# Designing an antibody Fv against a GyrI-like protein

The target is a GyrI-like domain-containing protein from Bacillota.

Target sequence: MESGKYLTFLIPHTTDAVQTAWKMCFSELEKLGYLFDKSRPIMERYRKTFVDRHYCELCVPILQFGFELLS

Starting Fv, numbered sequentially along each chain: VH: QVQLQESGPGLVAPSQSLSITCTVSGFSLTSDEVNWVRQPPGKGLEWLGMINSDGKTSYNSALKSRLSISKDNSKSQVFLKMNSLHTDDTARYYCARETLVRFDYWGQGTTLTVSS VL: DIVLTQSPASLSASVGETVTITCRASGNVHYVLAWYQQKQGKSPQLLVYYADNLADGVPSRFSGSGSGTQYSLKINSLQPEDFGSYYCQHDLRLPSTFGGGTKLEIK

Predicted complex (target, then binder):
Amino acid sequence: MESGKYLTFLIPHTTDAVQTAWKMCFSELEKLGYLFDKSRPIMERYRKTFVDRHYCELCVPILQFGFELLS
Amino acid sequence: QVQLQESGPGLVAPSQSLSITCTVSGFSLTSDEVNWVRQPPGKGLEWLGMINSDGKTSYNSALKSRLSISKDNSKSQVFLKMNSLHTDDTARYYCARETLVRFDYWGQGTTLTVSS
Amino acid sequence: DIVLTQSPASLSASVGETVTITCRASGNVHYVLAWYQQKQGKSPQLLVYYADNLADGVPSRFSGSGSGTQYSLKINSLQPEDFGSYYCQHDLRLPSTFGGGTKLEIK
């Protein structure tokens, strides 16, 4: 996982929930005003702490300056 | 309204260098990314590279050694430079704005002819 | 690099017909697939992004679909102004790549 800022989605550890998160993540970034950093990959992360509770993460890399309003 | 406009030399001899300027309006280069795409006559679209809002660049791997993209945020300009031109670099060159993985606005393009 | 294979490369159809253009990716692009229309002599124009979202001002007769490595653009009730070339593009990761194009000719 490359260093930098990420927007991380905690999602149920199911095929359907993971696919839905992939489909919706860019609209969520747009709502929150973040810019996507294409130089780093979007990653599915399976940390034991979350997987033991039936969750996983979708980590979407963002640019540090994604808060600026477009006019 | 968002607009992009390319300007370049039109005709260049082989082995020389290309410099094309993309002038943008209606958005800030600190907020959105700009991509360069070319299209040889009668052929498809080829991605050349991009510059993001932070000024980081990435290039088409086949052309990387000859390409340089830069920008001047205060002048709303993005620059494409290409060295060691060949006749097969003859194409229409476009700049396009990217917002969240979509190229939503394109310039009209400028034609480069590399004569020989 | 992800390679996009469009089919067909060219297509001839009559006004009023329904046509489908496909785009197959060499690796999963996770819905980050756009479609562009290019009329002869003009710049490309965004039609569809995120696989199935219509860009502003695009007629509802256009629709996109797909997931994973298989994506499609469908044009219902073909109109004369739909003549031109169509390109798919992935932009999930660098380098971004375009499909080879589909030339749509009206009979």

Every structure and binding outcome here is a computed prediction, with no measurement behind it.

## CDR-H2 and the light chain's aromatic contacts

Round 1: What happens with heavy D54F and light H30L?

Result: Predicted affinity is lower than for the starting design, which remains the running best. Originally, heavy Asp54 in CDR-H2 grazes target Leu63 and Phe65, while light His30 in CDR-L1 rests against target Trp22. The variant cannot be placed reliably, so its contacts are unknown.

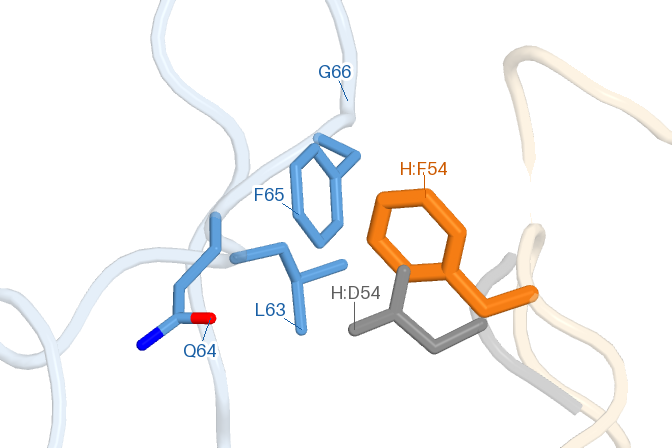
Heavy D54F near target Leu63, Gln64, Phe65 and Gly66, with the old side chain gray, the new one orange and target residues blue. Dashes in these pictures mark polar contacts in a single prediction; the text follows the consensus of the predictions, so the two can differ.

Round 2: How does light H30F fare alongside light Y50D?

Result: The modelled interaction gets much weaker, and both are dropped. Light His30 and Tyr50 (CDR-L2) had met target Trp22 and Phe26, respectively. No dependable pose emerges, though a small acid is plausibly a poor substitute for a ring beside Phe26.

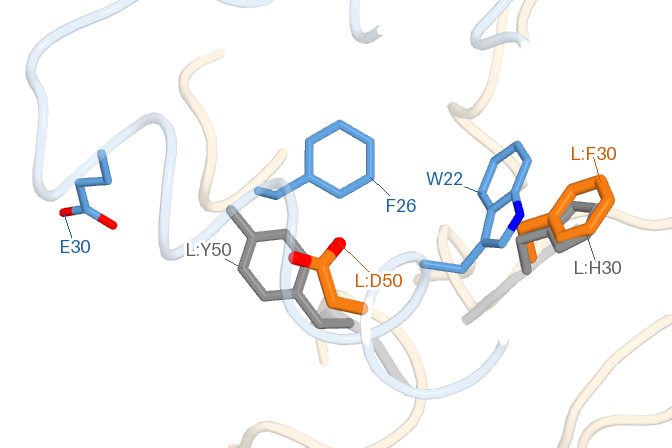
Light H30F and Y50D with target Trp22, Phe26 and Glu30.

Round 3: What do heavy D32S and D54E do?

Result: The variant is predicted to bind more tightly and becomes the running best. Heavy position 32 in CDR-H1 makes no lasting contact either way. Heavy Glu54, one carbon longer than aspartate, now lies against target Leu63 and hydrogen bonds to the backbone of Gln64. That extra reach may explain the gain, though neither mutation is tested alone.

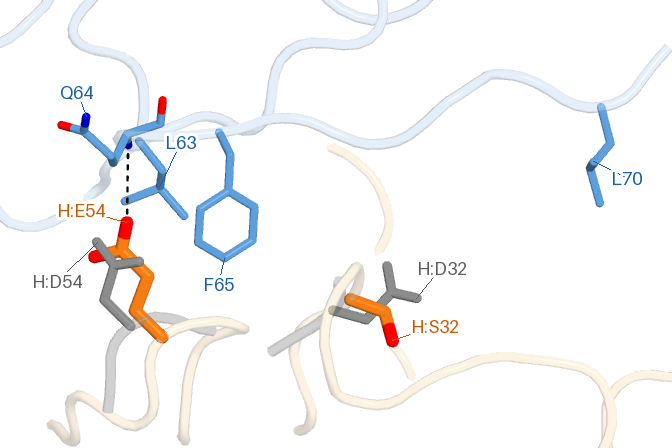
Heavy D54E and D32S with target Leu63, Gln64, Phe65 and Leu70.

## Around target Lys38 and Phe26

Round 4: Do heavy T30Y and M50E change anything?

Result: Predicted affinity is about the same, so neither is kept. Heavy Glu50 turns methionine's faint contact with target Lys38 into a salt bridge, while heavy Tyr30 loses threonine's brush with target Phe65. The bridge may only just repay the cost of taking a charge out of water.

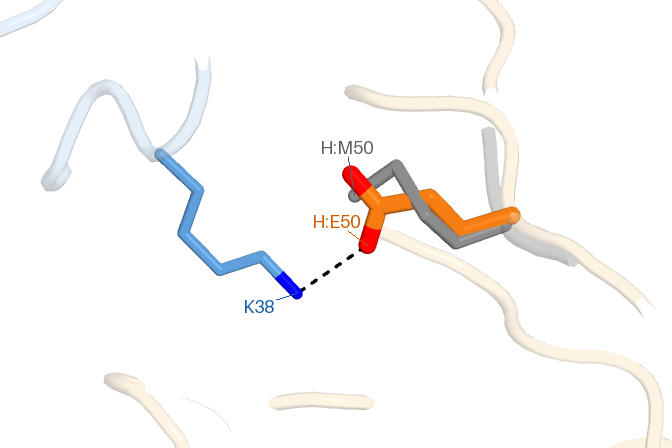
Heavy M50E beside target Lys38.

Round 5: What follows from light Y31F and D91G?

Result: The modelled interaction gets stronger, and both mutations carry forward. In the running best, light Tyr31 leans on target Lys23; without the hydroxyl, Phe31 meets Trp22 too. Light Gly91 in CDR-L3 gives up aspartate's salt bridge to target Lys38, only skimming it and Phe36. That bridge is apparently dispensable, although the credit cannot be divided between the mutations.

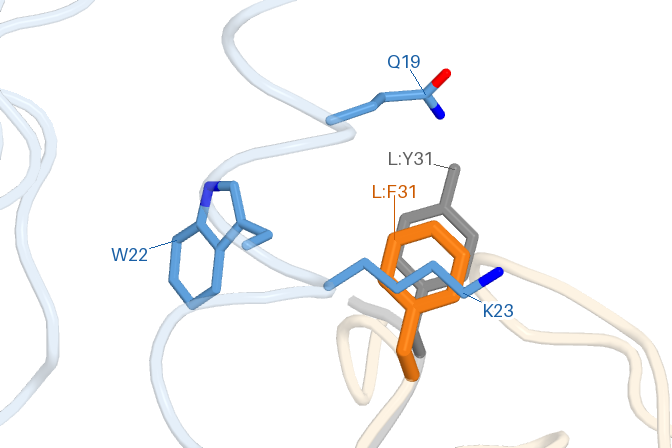
Light Y31F with target Gln19, Trp22 and Lys23.

Round 6: What about light V32I?

Result: Predicted binding hardly moves, and Val32 stays. Both side chains sit against target Phe26, so isoleucine's extra carbon seems tolerated but finds no new partner.

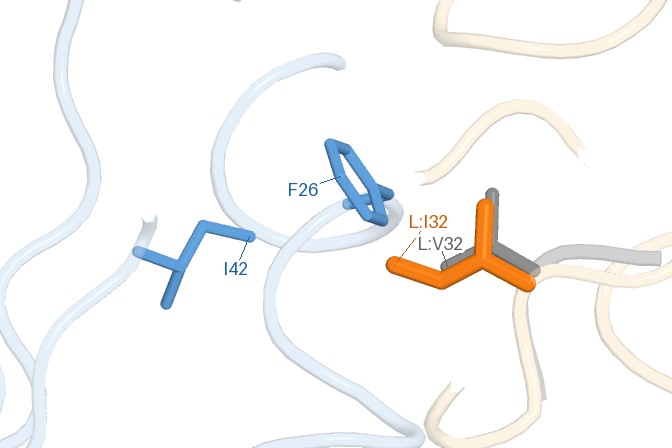
Light V32I with target Phe26 and Ile42.

Round 7: How does CDR-H3 respond to heavy E98Q and L100K?

Result: Predicted affinity is much lower, and the running best stands. Heavy Gln98 still touches target Lys38, but a hydrogen bond replaces the salt bridge, and heavy Glu33 picks up a bridge to that lysine. Heavy Leu100 had covered target Phe26, Leu29 and Glu30; Lys100 reaches only Glu30. Lost hydrophobic contact and lost charge at position 98 could both contribute.

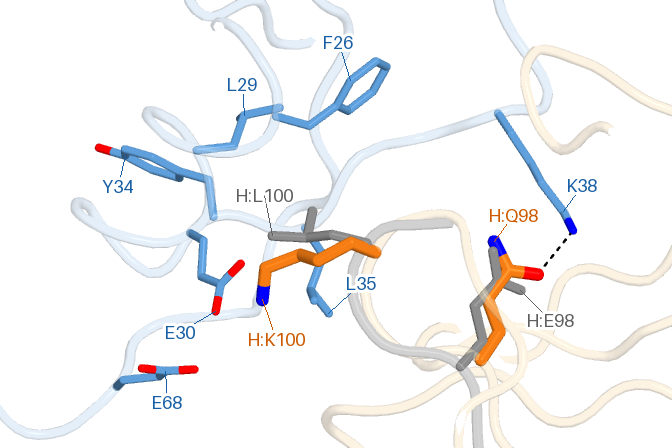
Heavy L100K and E98Q with target Phe26, Leu29, Glu30, Tyr34, Leu35, Lys38 and Glu68.

Round 8: Where do heavy S31F and light G91V lead?

Result: This pair is predicted to bind more weakly and is set aside. Heavy Phe31 exchanges serine's slight contact with target Leu35 for packing against Gly66 and Glu68. Light Val91 still grazes target Lys38 but no longer Phe36. An acidic neighbour may suit the ring poorly, or valine may constrain CDR-L3.

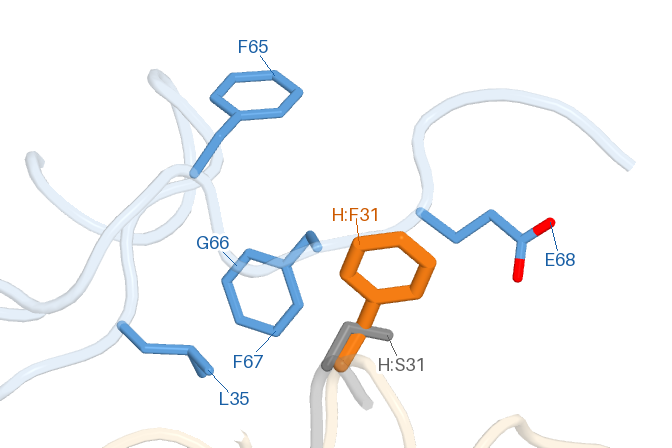
Heavy S31F with target Leu35, Phe65, Gly66, Phe67 and Glu68.

## The helix carrying Trp22, and CDR-H3

Round 9: What is the effect of light H30D with light D52F?

Result: The modelled interaction weakens sharply, so neither survives. Light His30 had rested on target Trp22, and light Asp52 had formed a salt bridge with target Lys23. The new pose is too uncertain to read, but phenylalanine cannot supply that bridge.

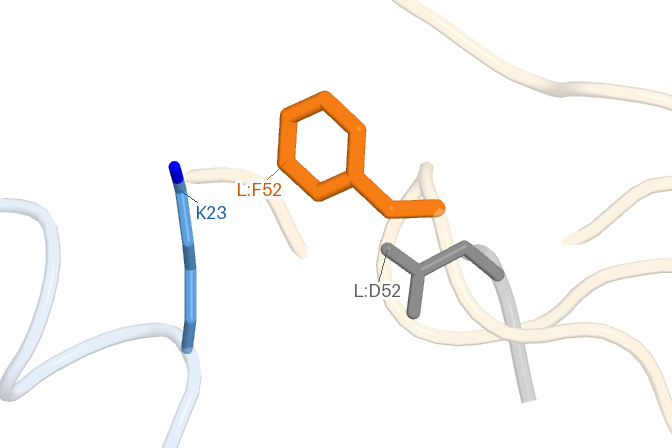
Light D52F beside target Lys23.

Round 10: How do light V32P and L92A perform?

Result: Predicted affinity falls, leaving the running best unchanged. Light Pro32 keeps valine's contact with target Phe26. Light Ala92 also meets Phe26, in place of leucine's glancing contacts with target Trp22, Phe36 and Ile42, and the light Gly91 backbone gains a hydrogen bond to target Lys38. Proline may strain its loop, or alanine may leave hydrophobic space unfilled.

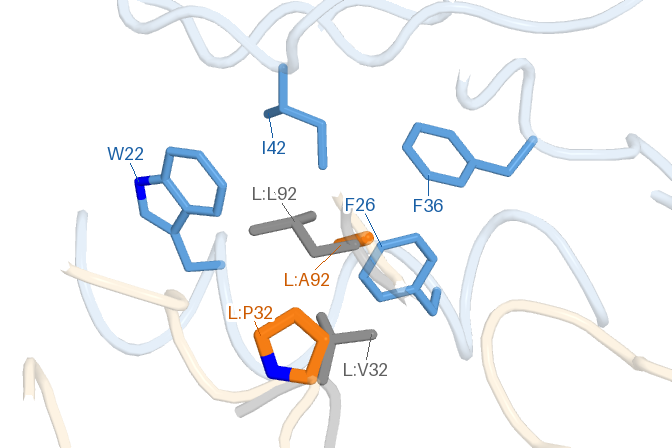
Light L92A and V32P with target Trp22, Phe26, Phe36 and Ile42.

Round 11: And light L92I by itself?

Result: The modelled interaction is essentially unchanged, and Leu92 is retained. Isoleucine brushes the same target residues, Trp22, Phe36 and Ile42, suggesting that either branching pattern fits.

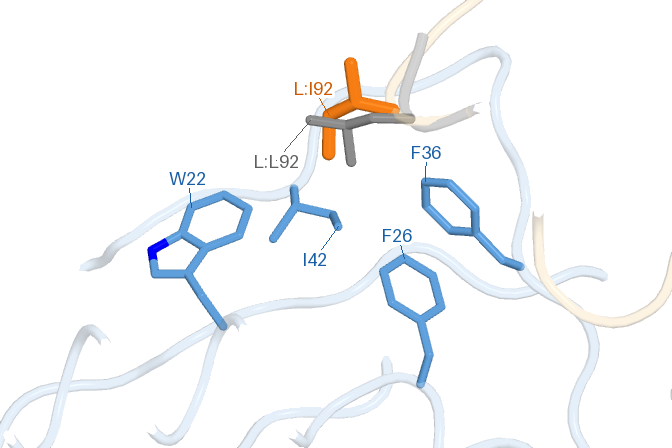
Light L92I with target Trp22, Phe26, Phe36 and Ile42.

Round 12: What comes of heavy S28D and E98R?

Result: The variant is predicted to bind far more weakly and is discarded. Heavy Ser28 had no stable contact, whereas heavy Glu98 was paired with target Lys38. No trustworthy pose is found, but putting a positive charge where that lysine's partner was is the likely problem.

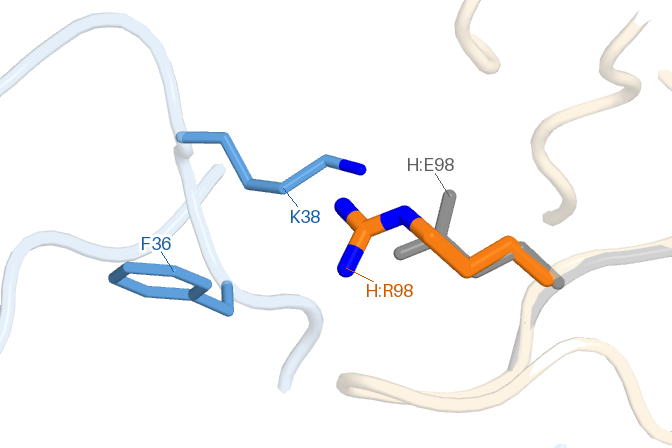
Heavy E98R, overlaid on the earlier design's pose, with target Phe36 and Lys38.

Round 13: What does light H30L do alone?

Result: Predicted affinity drops steeply, so His30 stays. Light Leu30 still contacts target Trp22, but neighbouring light Phe31 loses its hold on that ring. New contacts, from heavy Ser31 to target Phe67 and from light Leu92 to target Phe26 and Phe36, do not compensate. Histidine's flat, polar ring may help arrange CDR-L1 around the tryptophan.

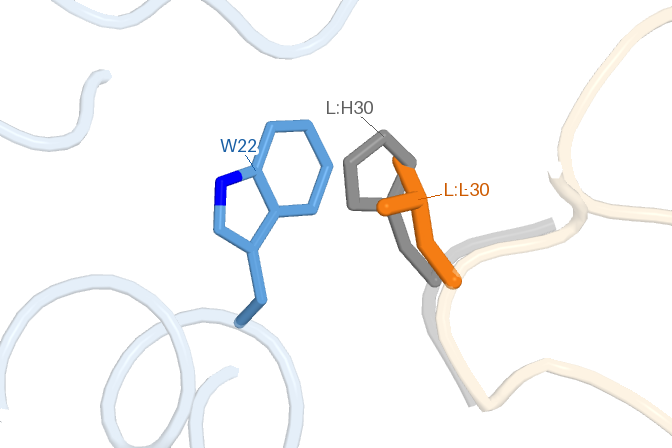
Light H30L beside target Trp22.

Round 14: How does light Y50R compare?

Result: The modelled interaction strengthens, making this the running best. Light Arg50 lies against target Phe26 just as tyrosine did, so the contacts alone do not explain the gain. Arginine may form a cation–π interaction with the ring or benefit from nearby target Glu30, though no salt bridge appears.

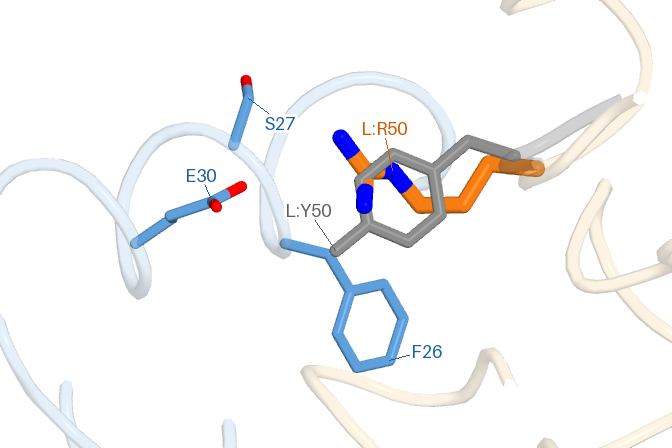
Light Y50R with target Phe26, Ser27 and Glu30.

## Target Lys23, Lys38 and their neighbours

Round 15: What happens when light F31E joins light G91E?

Result: Predicted affinity is far lower, and both are rejected. Light Glu31 and Glu91 form salt bridges with target Lys23 and Lys38, respectively, and light Leu94 gains contact with target Ser39. However, Phe31's packing against Trp22 and Lys23 disappears. Both lysines already have acidic partners, so additional ones probably offer little in return.

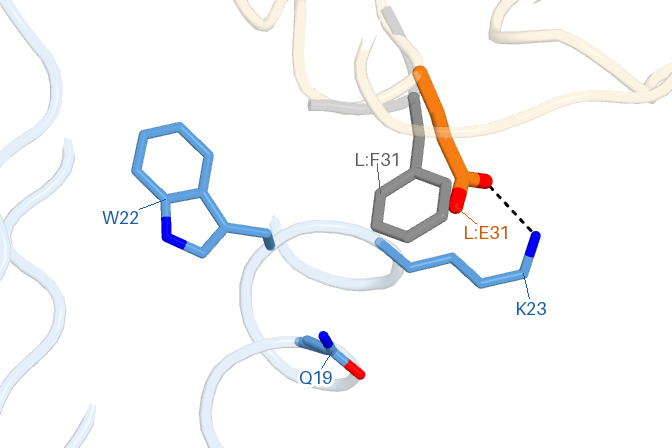
Light F31E with target Gln19, Trp22 and Lys23.

Round 16: What do heavy T30E and V101L bring?

Result: The modelled interaction gets weaker, and neither is adopted. Heavy Glu30 loses threonine's slight contact with target Phe65. Heavy Leu101 keeps valine's contacts with target Phe26 and Phe36 and adds Lys38, while light Leu92 also settles against both rings. These additions do not explain the decline, though leucine might crowd the site.

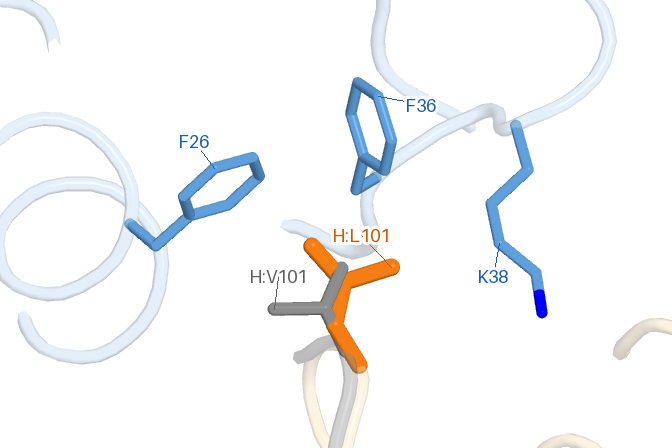
Heavy V101L with target Phe26, Phe36 and Lys38.

Round 17: What about light D52E with light R93Y?

Result: Predicted affinity holds roughly level, and the running best stays. Light Glu52 preserves the salt bridge to target Lys23, suggesting that either acid serves. Light Tyr93 loses arginine's marginal contact with target Lys38, and light Leu92 gains contacts with target Phe26 and Phe36.

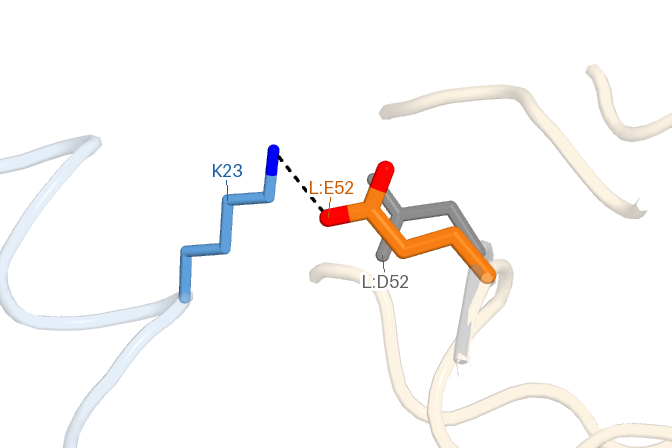
Light D52E beside target Lys23.

## What this target wants

The overall best, from round 14, carries heavy D32S and D54E plus light Y31F, Y50R and D91G. It is predicted to bind far more tightly than the starting design, with moderate confidence in the modelled interface.

Final sequence: VH: QVQLQESGPGLVAPSQSLSITCTVSGFSLTSSEVNWVRQPPGKGLEWLGMINSEGKTSYNSALKSRLSISKDNSKSQVFLKMNSLHTDDTARYYCARETLVRFDYWGQGTTLTVSS VL: DIVLTQSPASLSASVGETVTITCRASGNVHFVLAWYQQKQGKSPQLLVYRADNLADGVPSRFSGSGSGTQYSLKINSLQPEDFGSYYCQHGLRLPSTFGGGTKLEIK

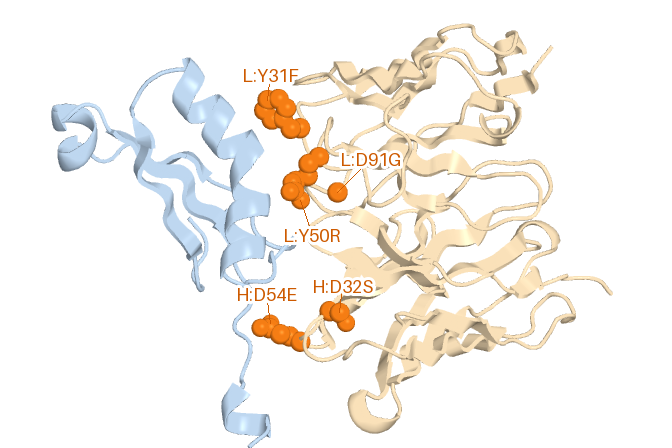
The final complex, with the target pale blue, the binder pale orange and side chains that differ from the start as orange spheres.

The predictions favor close packing around the target's aromatic residues. Target Trp22 is met by light His30, Phe31 and Leu92. Target Phe26 takes light Val32, light Arg50 and heavy Val101, which also reaches Phe36, while heavy Leu100 covers target Leu29. Isoleucine is tolerated at light 32 and 92.

Around this core, the models favor matched charges: heavy Glu98 for target Lys38, heavy Arg102 for target Glu30, and an acid at light 52 for target Lys23. Light Leu94 flanks Lys38, and glycine suffices at light 91. At the edge, heavy Asn52 and Glu54 meet target Leu63, with Glu54 reaching the Gln64 backbone.

The clearest predicted hazard is replacing light His30 with leucine. Paired mutations also argue against other His30 replacements, removing the acids at heavy 98 or light 52, and putting charges at heavy 100 or light 31. Extra salt bridges or contacts do not by themselves raise predicted affinity.